# Antibody replacements against an isochorismatase-like protein

The target was an isochorismatase-like domain-containing protein from Bacillales.

Target sequence: MQRKTALLVIDVQVGIVEGPEIGPVFQKEDVLQTIKKLISTARSQSIPVVYVQDLDVAAQDSAEFQIHPEIAPLSDELVIRKKATDAFQLTELHKELQAREINHLAVVGCKTEYCVDTTCRRATTLGYDVTLVADAHSTTGNDVLSAERIIAHHNALLHGLDNVSGFVMVRHSGENVFEPTHDQYR

Starting antibody Fv, numbered sequentially along each chain: VH: EVKLEESGAELVRPGASVTLSCAASGYVSGIIYMHWVKQPPVGGLEWIGTLDLHRLLIAYNQNFKGRATLTADKSSSTAYMELRSLTSEDSAVYYCTRIVLYLGLIEPDEDRYYWGQGTSVTVSS VL: DIQMTQSPSSLSASLGGKVTITCQSSQDISTSVGWYQHKPGKGPRLLIHYASTLQPDIPSRFSGSGSGRDYSFSISNLEPEDTATYYCLQDNGDLWTFGAGTKLELK

Predicted complex (target, then binder):
């Protein structure tokens, strides 16, 4: 089967990354730099970069709503706006990916246990293989777990998560995350 | 300090099976990949297969598929390789290696790549 | 099914000199290349990962470069302990392919 990858950048918006209302996310500078590097690599290899923006982050005319300026999309890069935690729910994302013959997603973004988690799981039920980039997603803490523990937990939990038609592999940004390894384990 | 304790040298007959073990000592937090590599007396290194200790995902070199079986005991962090139907061509030094994918954003100071010293297998009639 | 073509198969060089070893992959592997040193009676030792990243405690006289399908590895200011066999390893994901190796001998 021919593997065709897109980089999916989930909700890397100023309000989530920087705060103060929603963010800041844990290690925001490091995570942004990692995502920025992955985007640059994807572009150099002609791998589509697809952005997701959550409409519930802030008013659309606010600075907080904007995709973080450090990783701003190019004019020809797809931006999907969503209201649900699941980036596929009631959006054109699946249709747009199918039109591009994409069957593998490298996933980065925010927040680890919300939109990143939900979208990774949904993608596998829709037939995508997923590479979650272990050091390219982040979140905030809650009353139960610190952000650091949430990130580590999700990397452990999602690795190998299998929905028959697709499964998640967790890999580090230093690897070639755009070349899927999934078929070696089938 | 993390070490890999490999099982000892083996002298076996053609047609027999051998099981090599590789135990990691010391605590390592992360997704642990155990790889097995063959070094024949003449020639270079050859990858046999990989086992993911976290989810027990296994990949094999096609040259060994059907003859090699990788298993693990997660509680003791020990990987095993069974090699069946041995011939003189299987006489070699076998290495295990451990590679760790760290789960968090903060990388520890520890080495991610650690190789055993090798286990000699001699197949003789 | 990635092939790694490593050359040369052997080298002879003088102390203080420089050598370069190359590997070409059968397809683009996007810097997923490690370089290993292997001495008799010891396990292989990783020197460089991701084509150019020097491992901790490895002297800076070791270096690597390359992208796409073409990769190189160099040792400058050669020392007696550099006598070894050197391998490139393609590790794109968990599927591994070694180059055939280069035996380095110092005169």
């Amino acid at each position: 089967m021919q593997r065709k990858t897109a980089l999916l950048v989930i909700d890397v918006q100023v309000g989530i990354v920087e705060g103060p209302e929603i963010g800041p996310v844990f290690q925001k500078e490091d995570v942004l730099q990692t995502i920025k590097k992955l985007i640059s690599t994807a572009r150099s290899q002609s791998i589509p970069v697809v952005y997701v923006q959550d409409l519930d982050v802030a008013a659309q005319d606010s600075a907080e709503f904007q995709i973080h300026p450090e990783i701003a999309p190019l004019s020809d890069e797809l931006v999907i706006r969503k209201k649900a935690t699941d980036a596929f729910q009631l959006t054109e994302l699946h249709k747009e990916l199918q039109a591009r013959e994409i069957n593998h997603l490298a996933v980065v973004g925010c927040k680890t246990e919300y939109c990143v988690d939900t979208t990774c799981r949904r993608a596998t039920t829709l037939g995508y293989d997923v590479t979650l980039v272990a050091d390219a997603h982040s979140t905030t803490g809650n009353d139960v777990l610190s952000a650091e523990r949430i990130i580590a937990h999700h990397n452990a939990l999602l690795h190998g998560l299998d929905n028959v038609s697709g499964f998640v592999m967790v890999r580090h940004s230093g690897e070639n995350v755009f070349e899927p390894t999934h078929d070696q384990y089938r | 300090e993390v070490k890999l304790e490999e099982s000892g040298a083996e002298l076996v007959r053609p047609g027999a099976s051998v099981t090599l073990s590789c135990a990691a000592s010391g605590y390592v937090s992360g997704i642990i990949y155990m790889h097995w590599v063959k070094q024949p007396p003449v020639g270079g290194l050859e990858w046999i297969g990989t086992l993911d200790l976290h989810r027990l995902l296994i990949a094999y070199n096609q040259n060994f598929k059907g003859r090699a079986t990788l298993t693990a005991d997660k509680s003791s962090s020990t990987a095993y390789m069974e090699l069946r139907s041995l011939t003189s061509e299987d006489s070699a030094v076998y290495y295990c290696t451990r590679i760790v994918l760290y789960l968090g954003l903060i990388e520890p100071d520890e080495d991610r790549y650690y190789w055993g010293q090798g286990t000699s297998v001699t197949v003789s009639s | 099914d990635i092939q790694m073509t490593q050359s040369p198969s052997s080298l002879s060089a003088s102390l203080g000199g420089k050598v370069t070893i190359t590997c070409q992959s059968s397809q683009d592997i996007s810097t997923s290349v490690g370089w290993y040193q292997h001495k008799p009676g010891k396990g292989p030792r990783l020197l460089i990962h991701y084509a150019s990243t020097l491992q901790p405690d490895i002297p800076s006289r070791f270096s690597g470069s390359g992208s796409g399908r073409d990769y190189s590895f160099s040792i400058s200011n050669l020392e007696p302990e550099d006598t070894a066999t050197y391998y490139c390893l393609q590790d794109n994901g968990d599927l591994w392919t070694f180059g055939a190796g280069t035996k380095l001998e110092l005169k």

All structures and binding effects described here were predicted by computation, not measured.

## Round 1: E to Q at position H:107

Replacing E with Q at H:107 left predicted binding about the same. (H: and L: mark the antibody's heavy and light chains; unprefixed residues are the target's.) This CDR-H3 residue had lacked a steady partner, and the neutral amide settled against H172. Meanwhile, L:D94 and L:L95 lost packing with Y185 and Q184, respectively. The starting design remained the current lead.

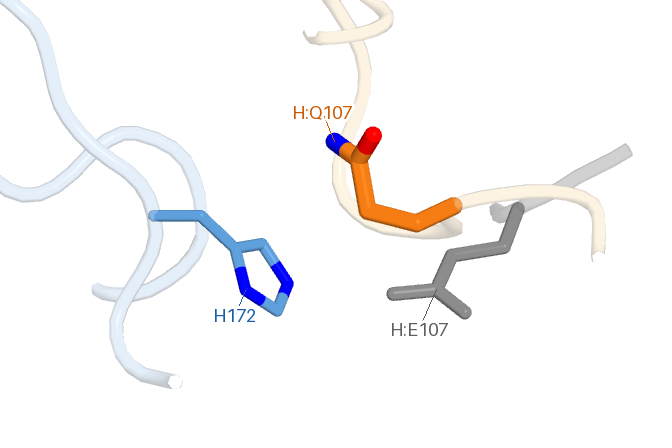
E to Q at H:107 beside H172, with the old side chain gray, the new one orange and target residues blue. Throughout, dashed lines are the polar contacts of just the one model drawn; the text counts only contacts that most of the models share.

## Round 2: Y to W at position H:33 and L to H at position H:57

The modelled interface deteriorated sharply with this pair, which was discarded. In CDR-H1, H:Y33 had only grazed H159, M169, V170 and Y185, while H:L57 in CDR-H2 had rested against Y185. The variant could not be placed reliably, so a bulkier ring at H:33, lost hydrophobic packing at H:57, or both might have been responsible.

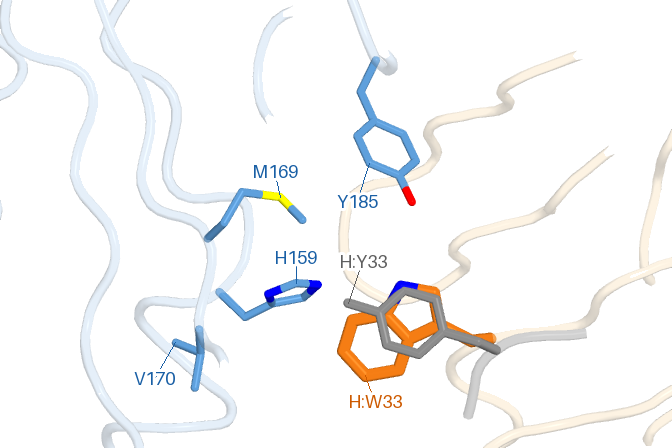
Y to W at H:33, laid onto the earlier design's pose, with H159, M169, V170 and Y185.

## Round 3: L to N at position H:103 and G to H at position L:93

These replacements were computed to be strongly unfavorable and were dropped. H:L103 had lain along a target helix at A152, N155 and A156, its backbone hydrogen-bonded to N155. L:G93, in CDR-L3, had just brushed R171 and T181. No trustworthy binding arrangement emerged. A polar amide may have suited the alanine-rich patch poorly, but the added histidine could also have been at fault.

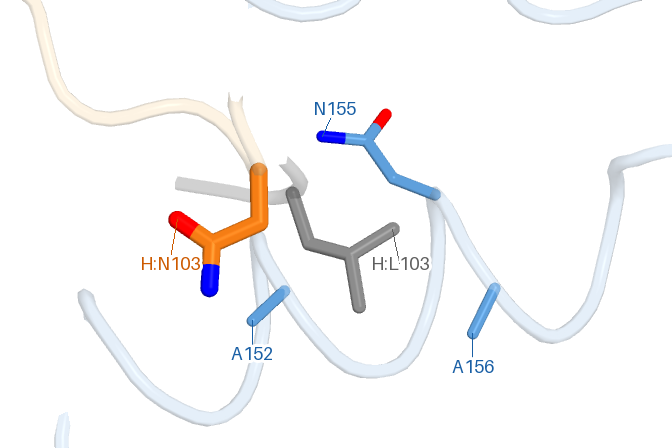
L to N at H:103, with A152, N155 and A156.

## Round 4: G to D at position H:104

With D at H:104, the antibody was predicted to bind worse, so glycine stayed. It had made only glancing contact with A152, whereas aspartate brought a negative charge close to E148 on the same helix. Repulsion between the carboxylates was the likely cause.

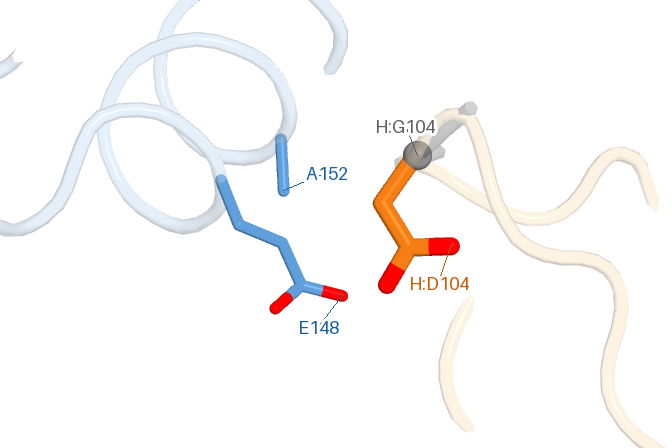
G to D at H:104, with E148 and A152.

## Round 5: I to Y at position H:99 and W to L at position L:96

The modelled interface improved, and this pair was carried into the current lead. Neither original residue had held a steady target contact; afterward, H:Y99 merely skimmed E175 and L:L96 still had none. Elsewhere in CDR-H3, H:I106 met D30 and H:E107 met H172, while H:L105 left V31. The benefit may have come indirectly through loop positioning, and could not be assigned to either replacement.

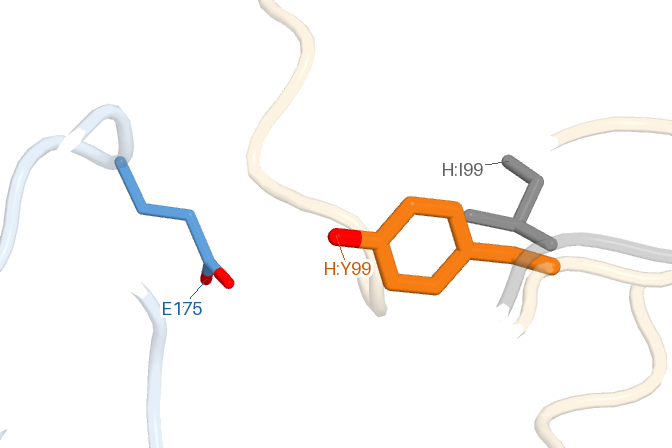
I to Y at H:99, with E175.

## Round 6: I to T at position H:58 and Y to P at position H:102

Together these were computed to be roughly neutral, and the current lead stood. Both residues at H:58 lay at the fringe of Q184 and Y185, and H:102 traded a faint contact with E148 for one with A134. H:I31 and H:L105 gained packing as H:I106 and H:E107 lost it, perhaps balancing out.

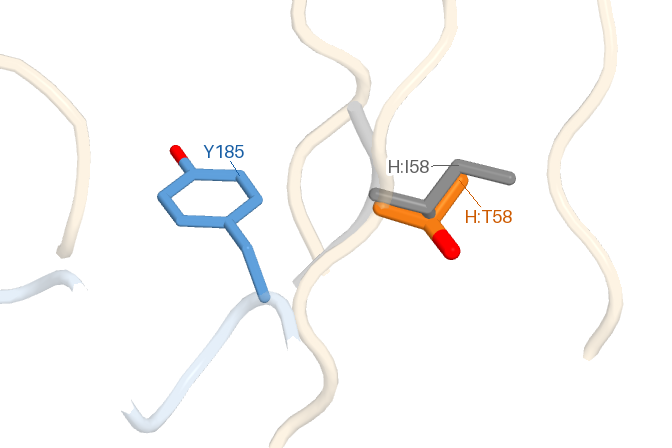
I to T at H:58, with Y185.

## Round 7: D to N at position H:52 and L to D at position H:57

Predicted binding became far worse, and both CDR-H2 replacements were rejected. H:D52 had hydrogen-bonded to H159, and H:L57 had leaned on Y185; the variant had no dependable placement. As in round 2, a more polar residue had displaced this leucine, hinting that Y185 favored a hydrophobic neighbor. Removing the charge beside H159 could equally have mattered.

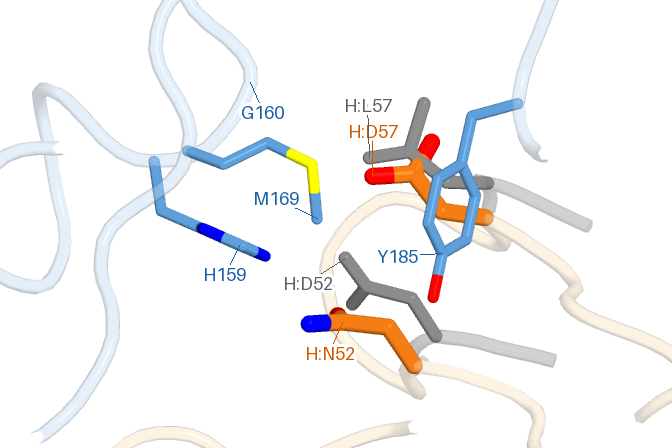
L to D at H:57 and D to N at H:52, with H159, G160, M169 and Y185.

## Round 8: S to G at position L:30 and N to Q at position L:92

The modelled interface neither improved nor deteriorated appreciably, so neither replacement was kept. Glycine gave up the light touches that L:S30, in CDR-L1, had made with T41, Q45 and N176. At L:92, the longer amide exchanged a hydrogen bond to R171 for packing against N176, apparently an even trade.

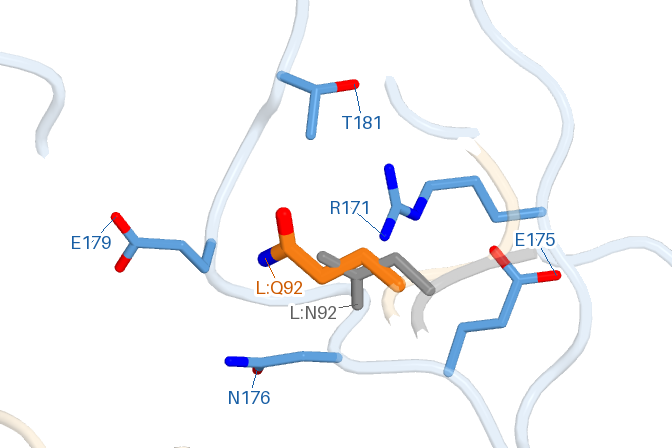
N to Q at L:92, with R171, E175, N176, E179 and T181.

## Round 9: D to G at position L:94

This single replacement was computed to be favorable and joined the current lead. L:D94 had hydrogen-bonded to Y185 and nestled against it, but had also sat near the like charge of E175. Glycine made no lasting contact, so relief from repulsion plausibly outweighed the lost bond.

The surroundings shifted too. L:T31 formed a backbone-to-backbone hydrogen bond with G174, H:I31 reached V170 and H:L105 regained V31, although H:I106 and H:E107 lost packing.

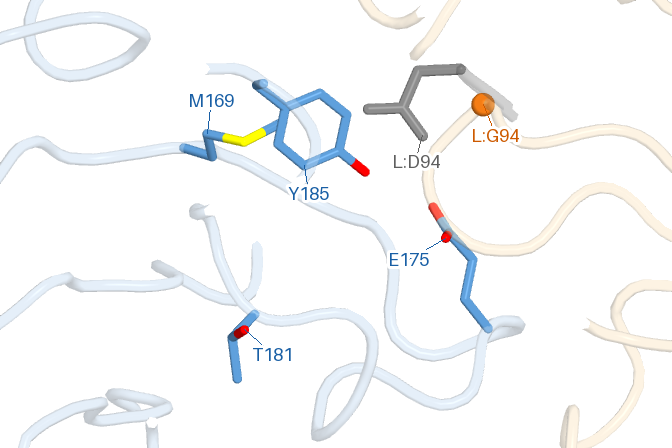
D to G at L:94, with M169, E175, T181 and Y185.

## Round 10: L to F at position H:103

With F at H:103, the antibody was predicted to bind about as well as before, and leucine was retained. The ring covered the same A152, N155 and A156 patch and preserved the backbone bond to N155, so its extra bulk seemed to add little. H:L101 gained contact with H172, while H:L105 lost V31 and L:D28 lost a hydrogen bond to Q45.

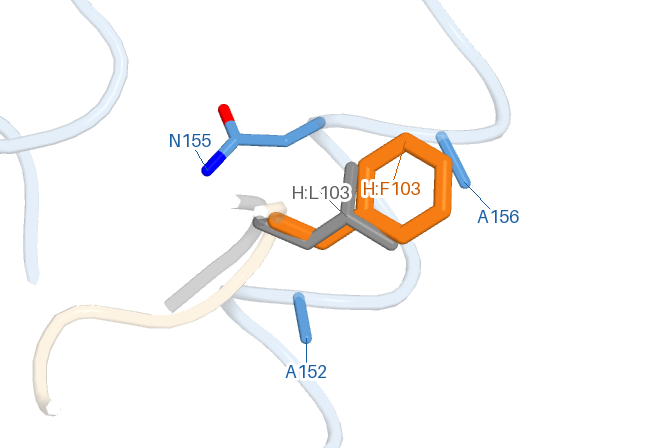
L to F at H:103, with A152, N155 and A156.

## Round 11: D to Y at position L:28 and G to R at position L:93

A large deterioration in the modelled interface ruled out this pair. L:Y28 still touched Q45 but lacked the hydrogen bonds that L:D28 had made to Q45 and, through its backbone, to N176. L:R93 formed a salt bridge with E175 and bonded to the V170 backbone, yet pressed against the positively charged R171.

The backbone bond from L:93 to E175 also vanished, as did the bonds from L:T31 to G174. Repulsion and these losses probably outweighed the salt bridge, though each replacement's share was unknown.

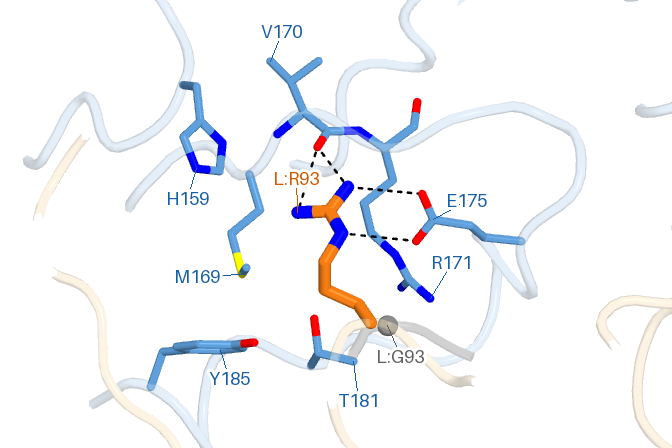
G to R at L:93, with H159, M169, V170, R171, E175, T181 and Y185.

## Round 12: R to K at position H:55 and Y to F at position H:102

These replacements made little difference to predicted binding and were not adopted. H:R55 had bonded to the backbones of L157 and H159 and lain against H159 and G160. Lysine kept none of this, and neighboring H:H54 lost its hold on A156 and H159. Neither ring at H:102 engaged the target steadily. The contacts did not explain why these losses cost so little.

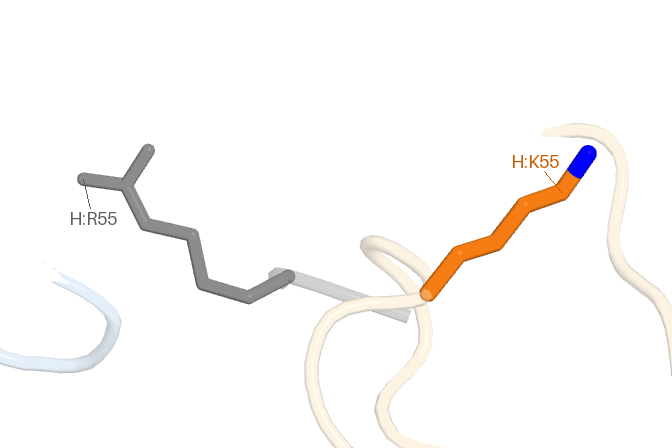
R to K at H:55, with the old binder laid onto the new pose and no target residue close enough to draw.

## Round 13: N to Q at position L:92 and G to S at position L:93

The antibody carrying both was predicted to bind better and became the current lead. L:S93 kept glycine's backbone bonds to E175 and Y185, added hydrogen bonds to R171 and E175, and fitted against R171 and T181. A small, neutral hydroxyl can partner either charge, which may have suited this spot.

L:Q92 retained a bond to the N176 backbone, lost one to E179 and moved its packing from N176 to E175. H:L101 drew away from R171. Glutamine had brought no gain in round 8, but in a different setting, so serine could not take sole credit.

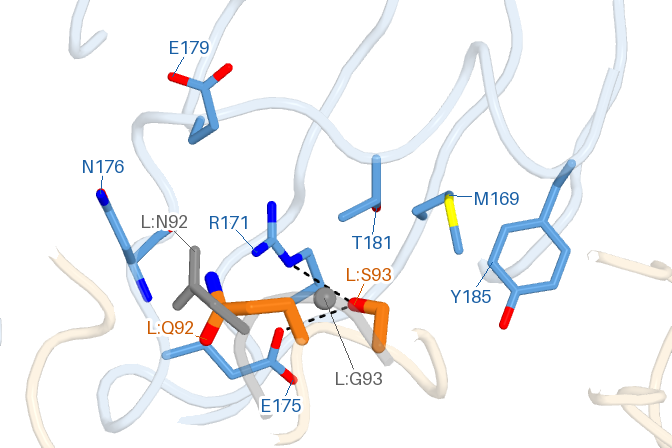
G to S at L:93 and N to Q at L:92, with M169, R171, E175, N176, E179, T181 and Y185.

## Round 14: L to I at position H:103

Isoleucine was computed to be essentially neutral, leaving the current lead unchanged. It kept leucine's contacts with A152 and N155, including the backbone bond, but missed A156, while H:I106 picked up F26. As in round 10, the helix appeared tolerant of different hydrophobic shapes.

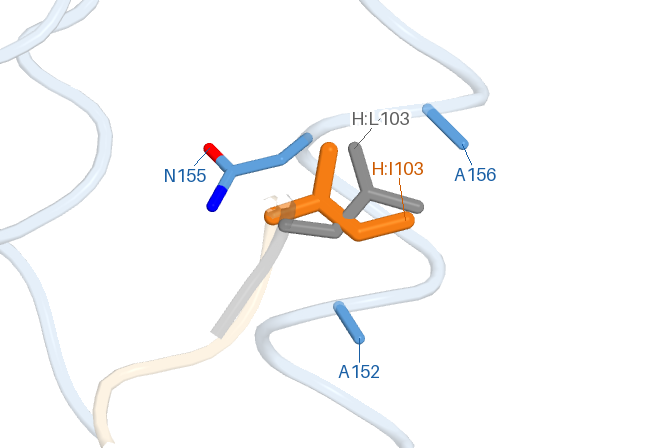
L to I at H:103, with A152, N155 and A156.

## Round 15: D to I at position L:28 and S to F at position L:93

This combination was predicted to bind far worse and was set aside. L:I28 lost aspartate's backbone bond to N176. L:F93 spread across R171, E175, N176 and T181, but of serine's hydrogen bonds it kept only the backbone link to Y185. L:S30 also let go of G174 and E175, and H:I31 of V170. New packing, including H:L101 with H172 and L:Q92 with T181, apparently could not compensate for the disrupted polar network.

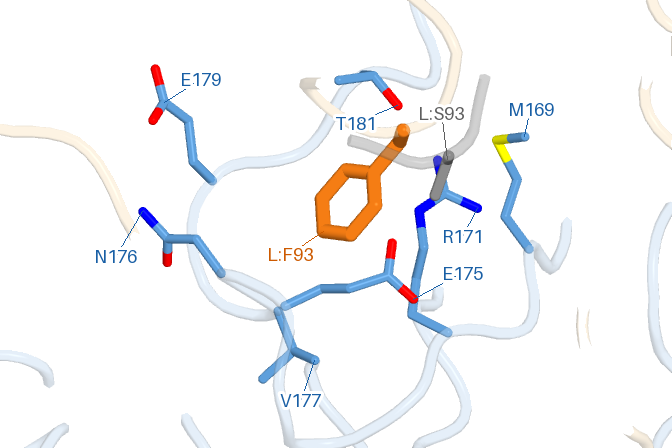
S to F at L:93, with M169, R171, E175, N176, V177, E179 and T181.

## What the predictions favored

The best design came from round 13 and was predicted to bind far better than the start, with a confidently modelled interface. It carried H:Y99, L:Q92, L:S93, L:G94 and L:L96.

Final sequence: VH: EVKLEESGAELVRPGASVTLSCAASGYVSGIIYMHWVKQPPVGGLEWIGTLDLHRLLIAYNQNFKGRATLTADKSSSTAYMELRSLTSEDSAVYYCTRYVLYLGLIEPDEDRYYWGQGTSVTVSS VL: DIQMTQSPSSLSASLGGKVTITCQSSQDISTSVGWYQHKPGKGPRLLIHYASTLQPDIPSRFSGSGSGRDYSFSISNLEPEDTATYYCLQDQSGLLTFGAGTKLELK

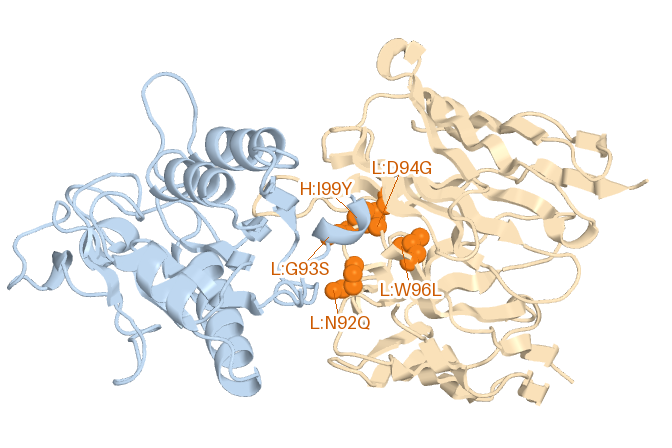
The whole final complex, with the target pale blue, the binder pale orange and side chains that differ from the start as orange spheres.

On the heavy chain, the predictions favored hydrophobic packing: L, F or I at H:103 against the A152–A156 helix, supported by the untested H:L105 against F26, Q27, V31, D135 and I151. They also favored keeping H:L57 beside Y185 and H:D52 beside H159, though these were only changed in pairs. H:55, H:58, H:102 and H:107 tolerated the replacements tried.

On the light chain, they favored hydrogen bonds from L:D28, L:S30, L:T31, L:S32 and L:Q92 to the G174–N176 loop, with a small polar residue at L:93 bridging R171 and E175.

The clearest features to avoid were acidic side chains near target glutamates, at H:104 by E148 and L:94 by E175. Large residues at L:93 and replacements of L:D28 also looked unfavorable, although neither was tested alone.